# Designing a minibinder against tubulin-specific chaperone A

The surface this binder covers on tubulin-specific chaperone A, from Gamasina mites, is largely helical. A cluster of glutamates lies among exposed hydrophobic side chains, with lysines and arginines nearby. The 79-residue minibinder meets it with two helices.

Target sequence: MSSKPDPRLRTIKIKSGTVNRLAKEVVAYQKESVREEERLAKMKSEGQEENRIKLQEKVILESQMMIPDCRKRLITAWEELEALLSSEKDLEENEDYISARKILDEAQPQLA

Starting binder: ERRRRRRRRWRRYRRRRRMLREIFYSMLDRGGGGDDEEIVEMYERGVERMYRMNAEEDEEEDEEEEEEEEEEARRRARR

Folding the sequences together gives this model.
């Protein structure tokens, strides 16, 4: 056991890293979109020039376009990892398996 | 290796988006009137071009990854 690496655990680590990264990317795009909307509101309250306002509106649209694509990729990766963990339950006490399950749970709110 | 490639793609995309926004705000600050509406419309075209370029690079990198996997499989089989 300790003398041979288990390829199933390596696959679990890789897939959990993918889920974790994509979940953070979705959150990052969502936070960016919120910040860019706040910036627009501030620009309007300051009476900034009309074309600067229009540019900021396009910036917001661009930031929002990334969310559906990133979420779609996250859903695929999440489902793959979940299926892998379900098929490899004999590893459930391994620390990498447990960490992967935690990553699934933490990423689940980002699937919606 | 795949994880490093995805991290590099993510960082590259974020940098390009940030640079594009900075460029167009600078153009508006320097433009001085008559071209400003055109500058705003150019941003939308720049965004479309940026995403097309990202997609092409993704496809090239995926093809390179598939070729590397096939080469590794062939080397393993010839041992």

Every structure and binding outcome described here is computed, and none has been measured.

Initially, the binder's first helix offers Arg17 and Arg21 to the target's acidic cluster of Glu32, Glu36 and Glu62. Binder Phe24, Tyr25 and Leu28 gather around target Leu55, joined by Val40 and Tyr43 from the second helix.

Each trial makes substitutions in the incumbent, the best design so far. Substituted positions always belong to the binder.

## Trial 1: R4E/E37D/V40I

What comes of a charge reversal and two conservative changes?

Result: R4E/E37D/V40I is a poorer predicted binder than the starting design. Asp37 forms a salt bridge with target Lys54, which Glu37 only grazed, while Ile40 loses valine's contact with target Asn51. Position 4 has no lasting partner either way. The binder also shifts, breaking the bridges from its Arg17 to target Glu62 and its Arg21 to target Glu32. Those losses may outweigh the gain.

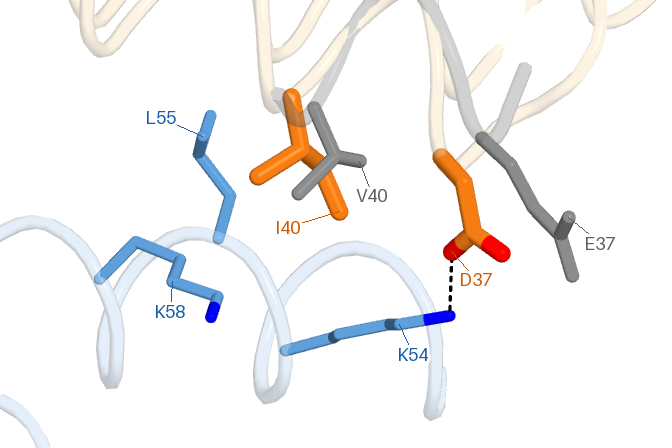
V40I and E37D near target Lys54, Leu55 and Lys58, with the old binder overlaid on the new pose, old side chains gray, new ones orange and target residues blue. Each close-up shows one of several predicted models, with close polar atoms joined by dashes; the text follows the consensus of the predictions, so the two can differ.

## Trial 2: R17Q/Y43R/Y51H

What happens when an arginine and two tyrosines change together?

Result: By the score, R17Q/Y43R/Y51H is far inferior, and it cannot be placed reliably on the target. In the incumbent, Arg17 bridges target Glu32 and Glu62, Tyr43 lies against target Leu55, Lys58 and Val59, and Tyr51 hydrogen-bonds to Glu62. Removing a positive charge from the acidic cluster and adding one beside a lysine could both hurt.

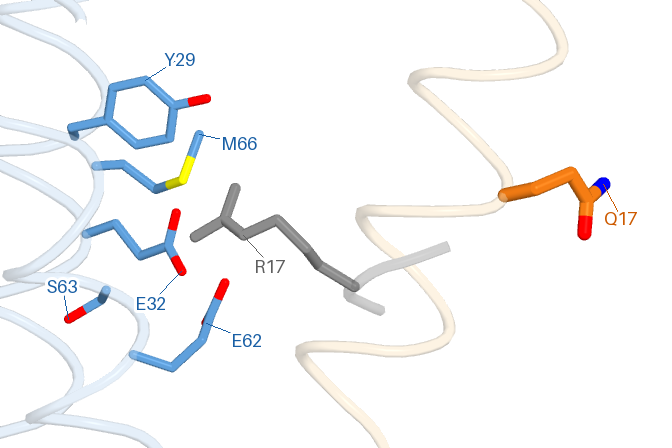
R17Q, overlaid on the earlier pose, near target Tyr29, Glu32 and Glu62.

## Trial 3: R6N/R17H/Y43L

How do asparagine, histidine and leucine fare?

Result: R6N/R17H/Y43L makes a much poorer predicted binder, with no dependable binding geometry. Asn6 removes a like charge near target Arg21, but histidine, short and mostly neutral, is unlikely to reproduce Arg17's salt bridges. Leucine also offers less packing surface than Tyr43.

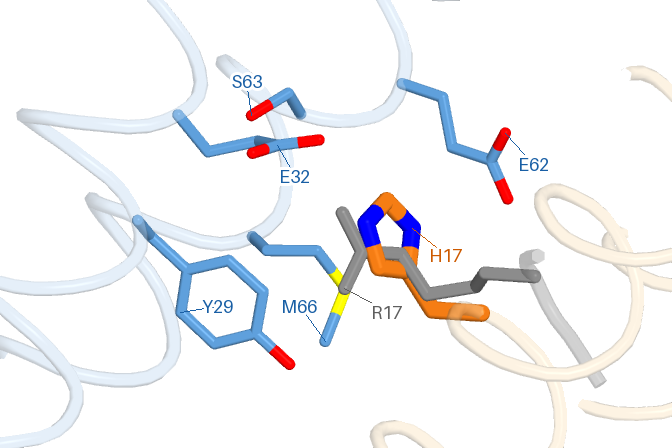
R17H beside target Tyr29, Glu32 and Glu62.

## Trial 4: Y13F/Y25F/D58V

What if the binder sheds two hydroxyls and a negative charge?

Result: Y13F/Y25F/D58V is a better predicted binder and becomes the incumbent. On the first helix, Phe13 settles against target Met66, where tyrosine had no stable contact. Phe25 gives up a hydrogen bond to target Gln56 but packs against that residue and Met43, while retaining Arg52 and Leu55. Val58 loses aspartate's faint contact with target Arg73. Broader hydrophobic packing is a plausible explanation, though no substitution is tested alone.

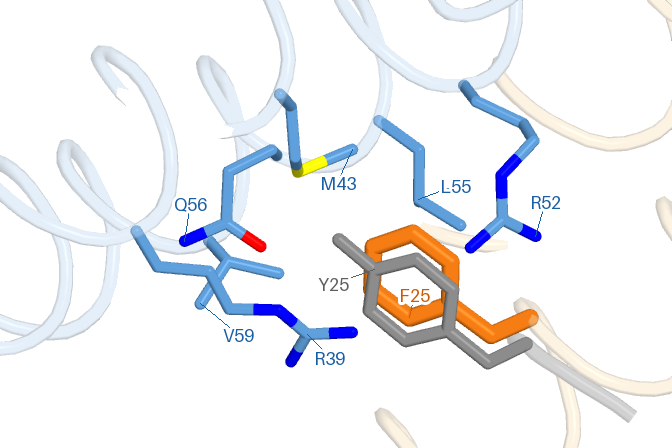
Y25F among target Met43, Arg52, Leu55 and Gln56.

## Trial 5: F25D/D29E/E44N

What does rearranging the binder's acidic groups do?

Result: F25D/D29E/E44N is far inferior by the score, and its position on the target is uncertain. Aspartate puts a charge where Phe25 made broad nonpolar contact, probably at a cost. The other substitutions alter salt-bridging residues: Asp29 pairs with target Arg52 in the incumbent, and Glu44 with target Lys58.

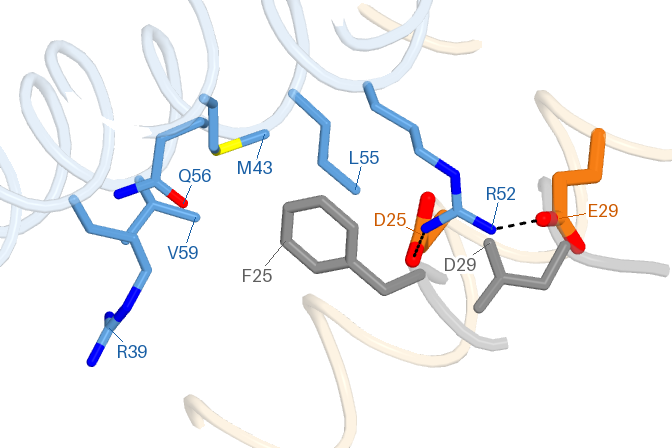
F25D and D29E near target Met43, Arg52 and Leu55.

## Trial 6: D29W/V40L/E44W

How does the interface respond to larger hydrophobic side chains?

Result: A much poorer predicted binder emerges from D29W/V40L/E44W, without a trustworthy model of the complex. The tryptophans cannot form salt bridges with target Arg52 and Lys58, and leucine changes the shape presented to target Asn51 and Leu55. Lost charge pairing, crowding or both may be responsible.

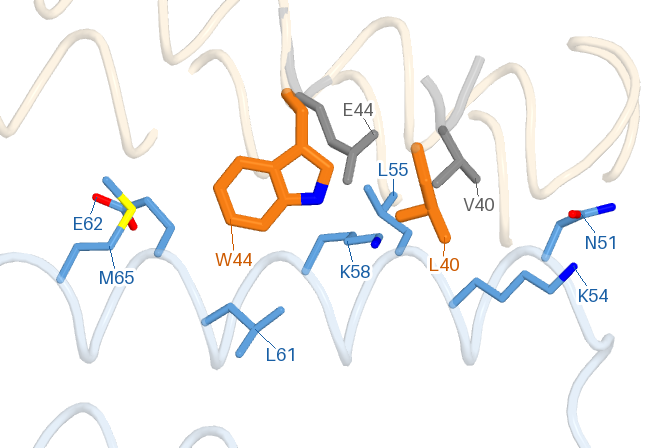
E44W and V40L, overlaid on the earlier pose, near target Asn51, Leu55 and Lys58.

## Trial 7: L20I/D36A/Y43F

What follows from trimming polar groups on the second helix while reshaping a leucine?

Result: L20I/D36A/Y43F is inferior by the score. Position 20 stays off the target, Ala36 keeps contact with target Asn51 while removing a like charge near Glu49, and Phe43 retains tyrosine's packing partners. Elsewhere, binder Val40 reaches target Lys58 and binder Arg17 loses packing against target Glu62. These small changes do not clearly explain the decline.

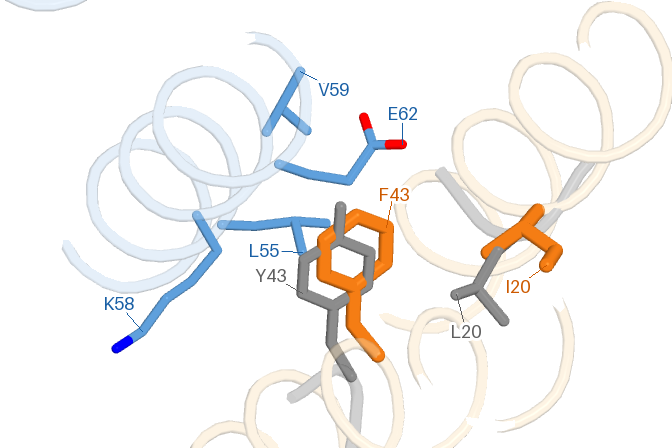
Y43F and L20I with target Leu55, Lys58, Val59 and Glu62.

## Trial 8: W10R/D36A/Y51I

And if Ala36 accompanies the replacement of two aromatic residues?

Result: W10R/D36A/Y51I is about level by the score, so the incumbent stays. Trp10 only skimmed target Glu25 and Tyr29, whereas Arg10 rests against the like-charged target Arg21. Ile51 keeps target Met65 and Met66 but loses Glu62, hydrogen bond included, and Ala36 still meets target Asn51. Binder Val40 and Val58 gain packing on target Lys58 and Arg73, respectively, so gains and losses may cancel.

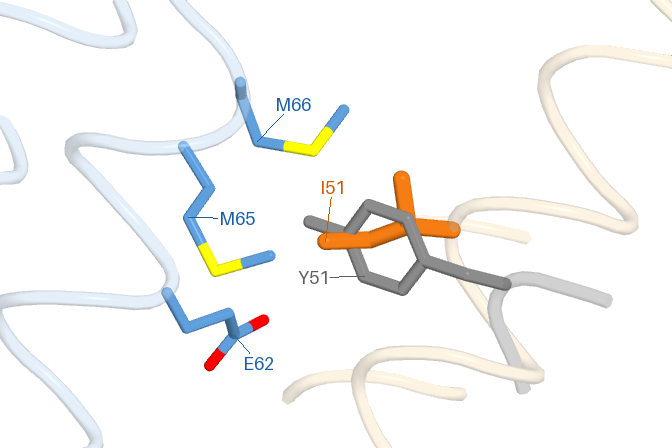
Y51I beside target Glu62, Met65 and Met66.

## Trial 9: R17Q/R21L/E37Q

What is the effect of neutralizing three charged residues?

Result: R17Q/R21L/E37Q is a far poorer predicted binder, and no convincing placement is found. Glu37 was marginal to the interface, but the two arginines supplied the salt bridges to target Glu32, Glu36 and Glu62. Leaving that cluster without its partners is the likeliest cause.

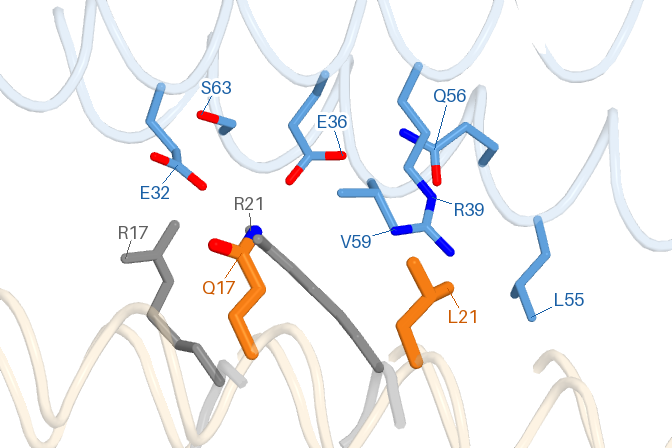
R21L and R17Q near target Glu32, Glu36 and Val59.

## Trial 10: F13L/R17V/V47N

How does the design fare with two aliphatic replacements and a new amide?

Result: The score puts F13L/R17V/V47N far below the incumbent, with its docking unresolved. Valine cannot replace Arg17's charge, consistent with the other losses involving this position. Phe13's packing on target Met66 and Val47's on target Glu62 may suffer too.

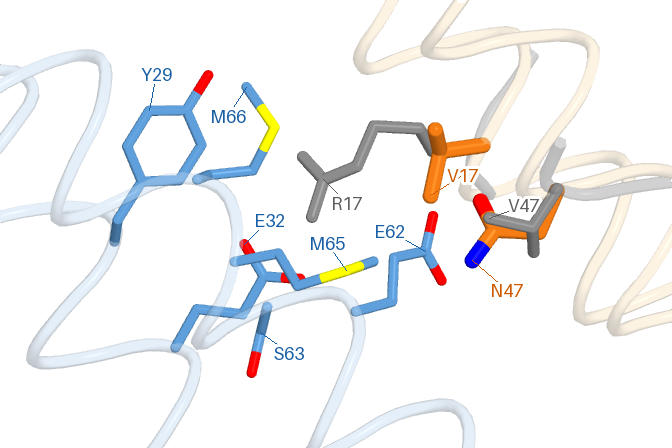
R17V and V47N near target Glu32, Glu62 and Met66.

## Trial 11: F24N/F25Y/D29W

What happens when Tyr25 returns with new neighbors?

Result: F24N/F25Y/D29W is much inferior by the score and lacks a reliable pose. Asn24 removes a ring from beside target Leu55, and Trp29 removes the charge paired with target Arg52. Since the starting design docks with Tyr25, that reversal alone seems an unlikely explanation.

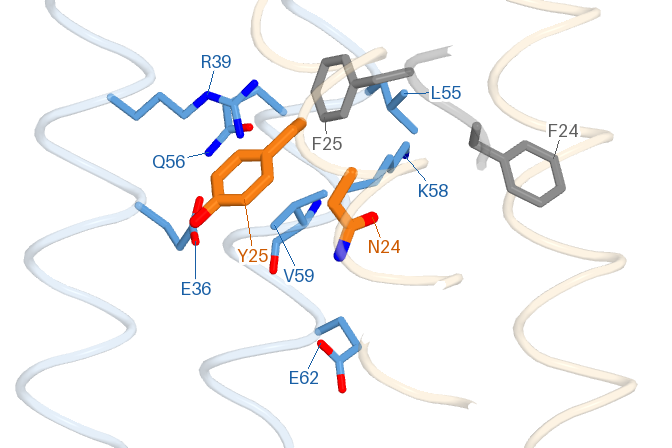
F25Y and F24N, overlaid on the earlier pose, near target Leu55, Gln56 and Val59.

## Trial 12: F24H/F25R/M50F

What if the adjacent phenylalanines turn polar and a new one appears on the second helix?

Result: F24H/F25R/M50F gives a far poorer predicted binder, whose contacts cannot be assigned with confidence. Both original rings touched target Leu55, and Arg25 would bring positive charge close to target Arg52. Met50 only brushed target Glu62, though a bulkier residue there could also interfere.

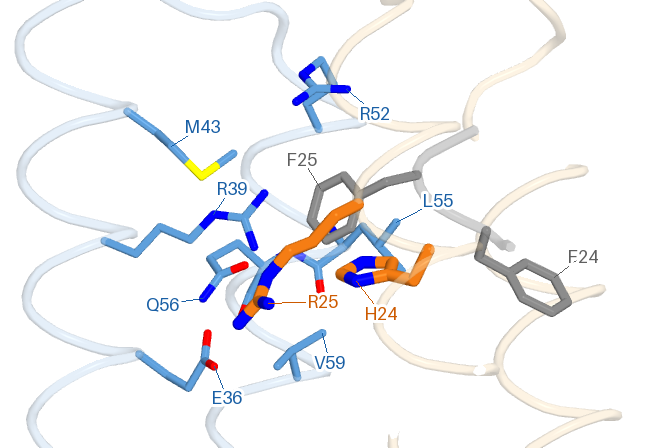
F25R and F24H, overlaid on the earlier pose, near target Met43, Arg52 and Leu55.

## Trial 13: L28S/E37F/M50A

What do two smaller side chains and an added ring bring?

Result: L28S/E37F/M50A is far inferior by the score, with no well-defined binding mode. Leu28 nestled against target Asn51, Arg52 and Leu55, a surface that small, polar serine would struggle to cover. Because Glu37 and Met50 hardly engaged the target, losing the leucine is the leading suspect.

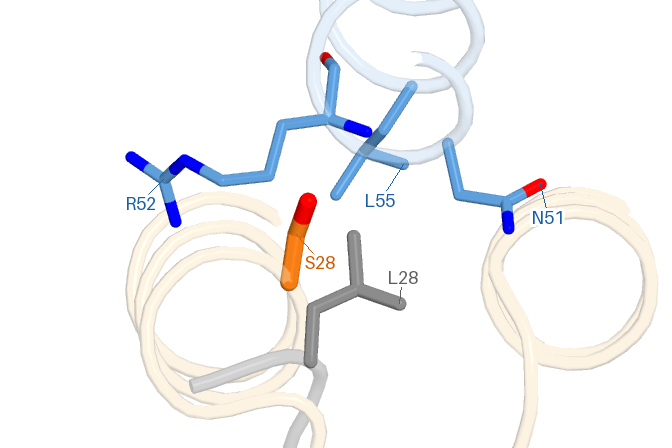
L28S, overlaid on the earlier pose, beside target Asn51, Arg52 and Leu55.

## Trial 14: L28N/D29F/Y43A

How does reversing the polarity of two neighbors combine with shrinking a tyrosine?

Result: As a predicted binder, L28N/D29F/Y43A is much poorer, and its orientation is uncertain. Leu28 and Tyr43 approached target Leu55 from different helices, so replacing both probably strips away packing there. Phe29 also cannot keep the salt bridge to target Arg52.

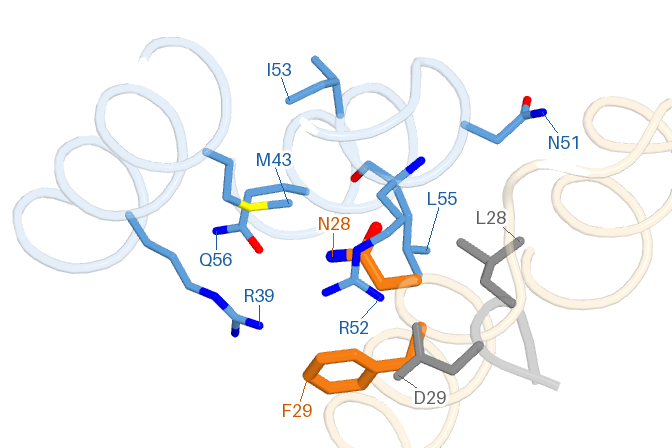
L28N and D29F, overlaid on the earlier pose, near target Asn51, Arg52 and Leu55.

## Trial 15: W10P/E37D/A73V

What does a proline in the first helix do alongside two modest changes?

Result: W10P/E37D/A73V is a comparable predicted binder and is not carried forward. Pro10 grazes target Glu25, much as tryptophan grazed Glu25 and Tyr29. Asp37 again bridges to target Lys54, and position 73 has no persistent contact. Proline usually strains a helix, so either it costs little here or the new bridge compensates.

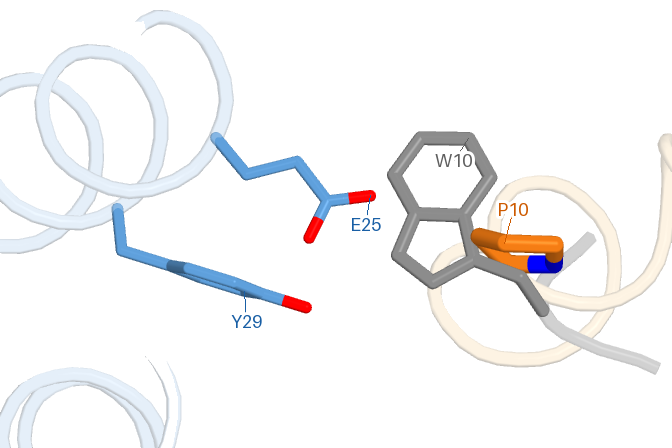
W10P near target Glu25 and Tyr29.

## Trial 16: V40I/Y51I/R76F

How do two isoleucines and a phenylalanine affect the second helix?

Result: V40I/Y51I/R76F is superior by the score and takes over as incumbent. Ile40 keeps target Leu55 and trades Asn51 for Lys58. Ile51 lets go of target Glu62 but holds Met65 and Met66, while Phe76 reaches target Pro7, where arginine had no regular partner. Binder Trp10 gains packing on target Ala28 and Tyr29, and binder Arg6 on target Arg21, although binder Phe24 leaves Leu55.

Each isoleucine appeared earlier in a variant that brought no gain. That makes Phe76 an appealing explanation, but the accompanying substitutions differed, so credit belongs to the combination.

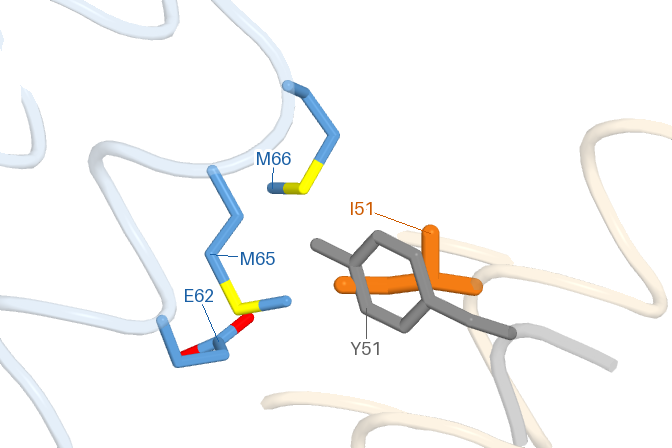
Y51I with target Glu62, Met65 and Met66.

## Trial 17: E44M/E59A/E69G

What comes of removing three glutamates?

Result: E44M/E59A/E69G leaves the score essentially unchanged, and the incumbent stands. Met44 loses the salt bridge to target Lys58 but still lies against it, suggesting that packing along the lysine may suffice. Position 59 has no stable contact before or after, and Gly69 gives up only a glancing one with target Ile14.

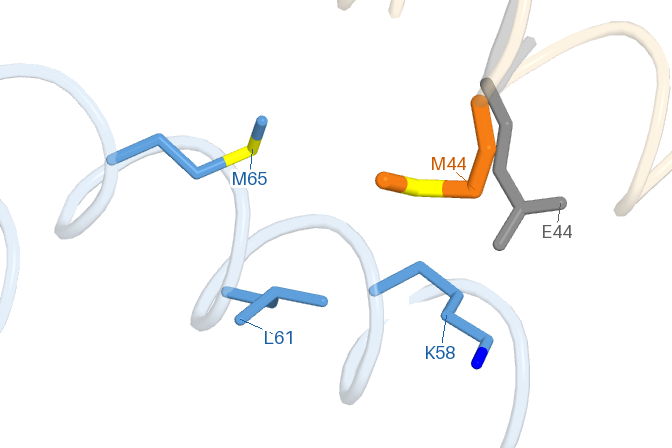
E44M beside target Lys58, Leu61 and Met65.

## Trial 18: R6I/Y43F/E66K

How does Phe43 fare alongside two changes of charge?

Result: R6I/Y43F/E66K roughly ties by the score and is not adopted. Ile6 keeps packing on target Arg21 without the like charge. Phe43 retains target Leu55, Lys58 and Val59 but loses a hydrogen bond to Glu62. Binder Glu65 gains contacts with target Ile14 and Thr18, and binder Glu68 bridges to target Arg10, while binder Trp10 loses target Tyr29. These effects may offset one another.

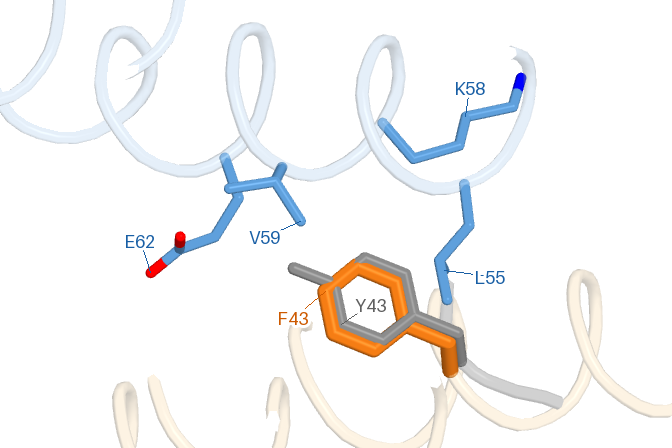
Y43F among target Leu55, Lys58, Val59 and Glu62.

## The final design

The best design comes from trial 16 and carries Y13F/Y25F/V40I/Y51I/D58V/R76F. It is a far better predicted binder than the start, with a confidently modelled interface.

Final sequence: ERRRRRRRRWRRFRRRRRMLREIFFSMLDRGGGGDDEEIIEMYERGVERMIRMNAEEVEEEDEEEEEEEEEEARRFARR

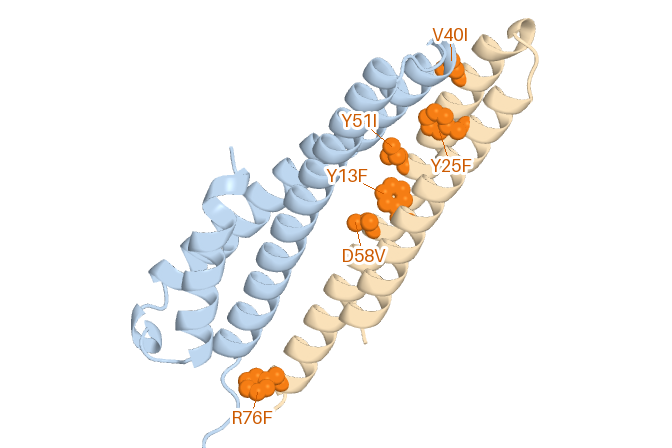
The final complex, with the target pale blue, the binder pale orange and side chains that differ from the start as orange spheres.

## What this target wants from a binder

The predictions favor arginines at binder positions 17 and 21, facing target Glu32, Glu36 and Glu62. Every variant lacking Arg17 fares far worse, although substitutions always come in groups, so lessons about single positions remain inferences.

Around target Leu55, they favor hydrophobic cover from binder Phe25, Leu28, a branched residue at 40 and an aromatic ring at 43, where tyrosine is the safer choice. Binder Asp29 belongs beside target Arg52. Farther along, the best model places binder Phe13 on target Met66, Ile51 on Met65 and Met66, and Phe76 on Pro7. Binder positions 6 and 10 appear more forgiving, and 44 accepts methionine.

The predictions argue against neutralizing the central arginines, putting small polar or charged residues at 25 or 28, removing the ring at 43, or replacing Asp29 with a bulky aromatic. Added hydrophobic contact looks most useful when the central salt bridges stay intact.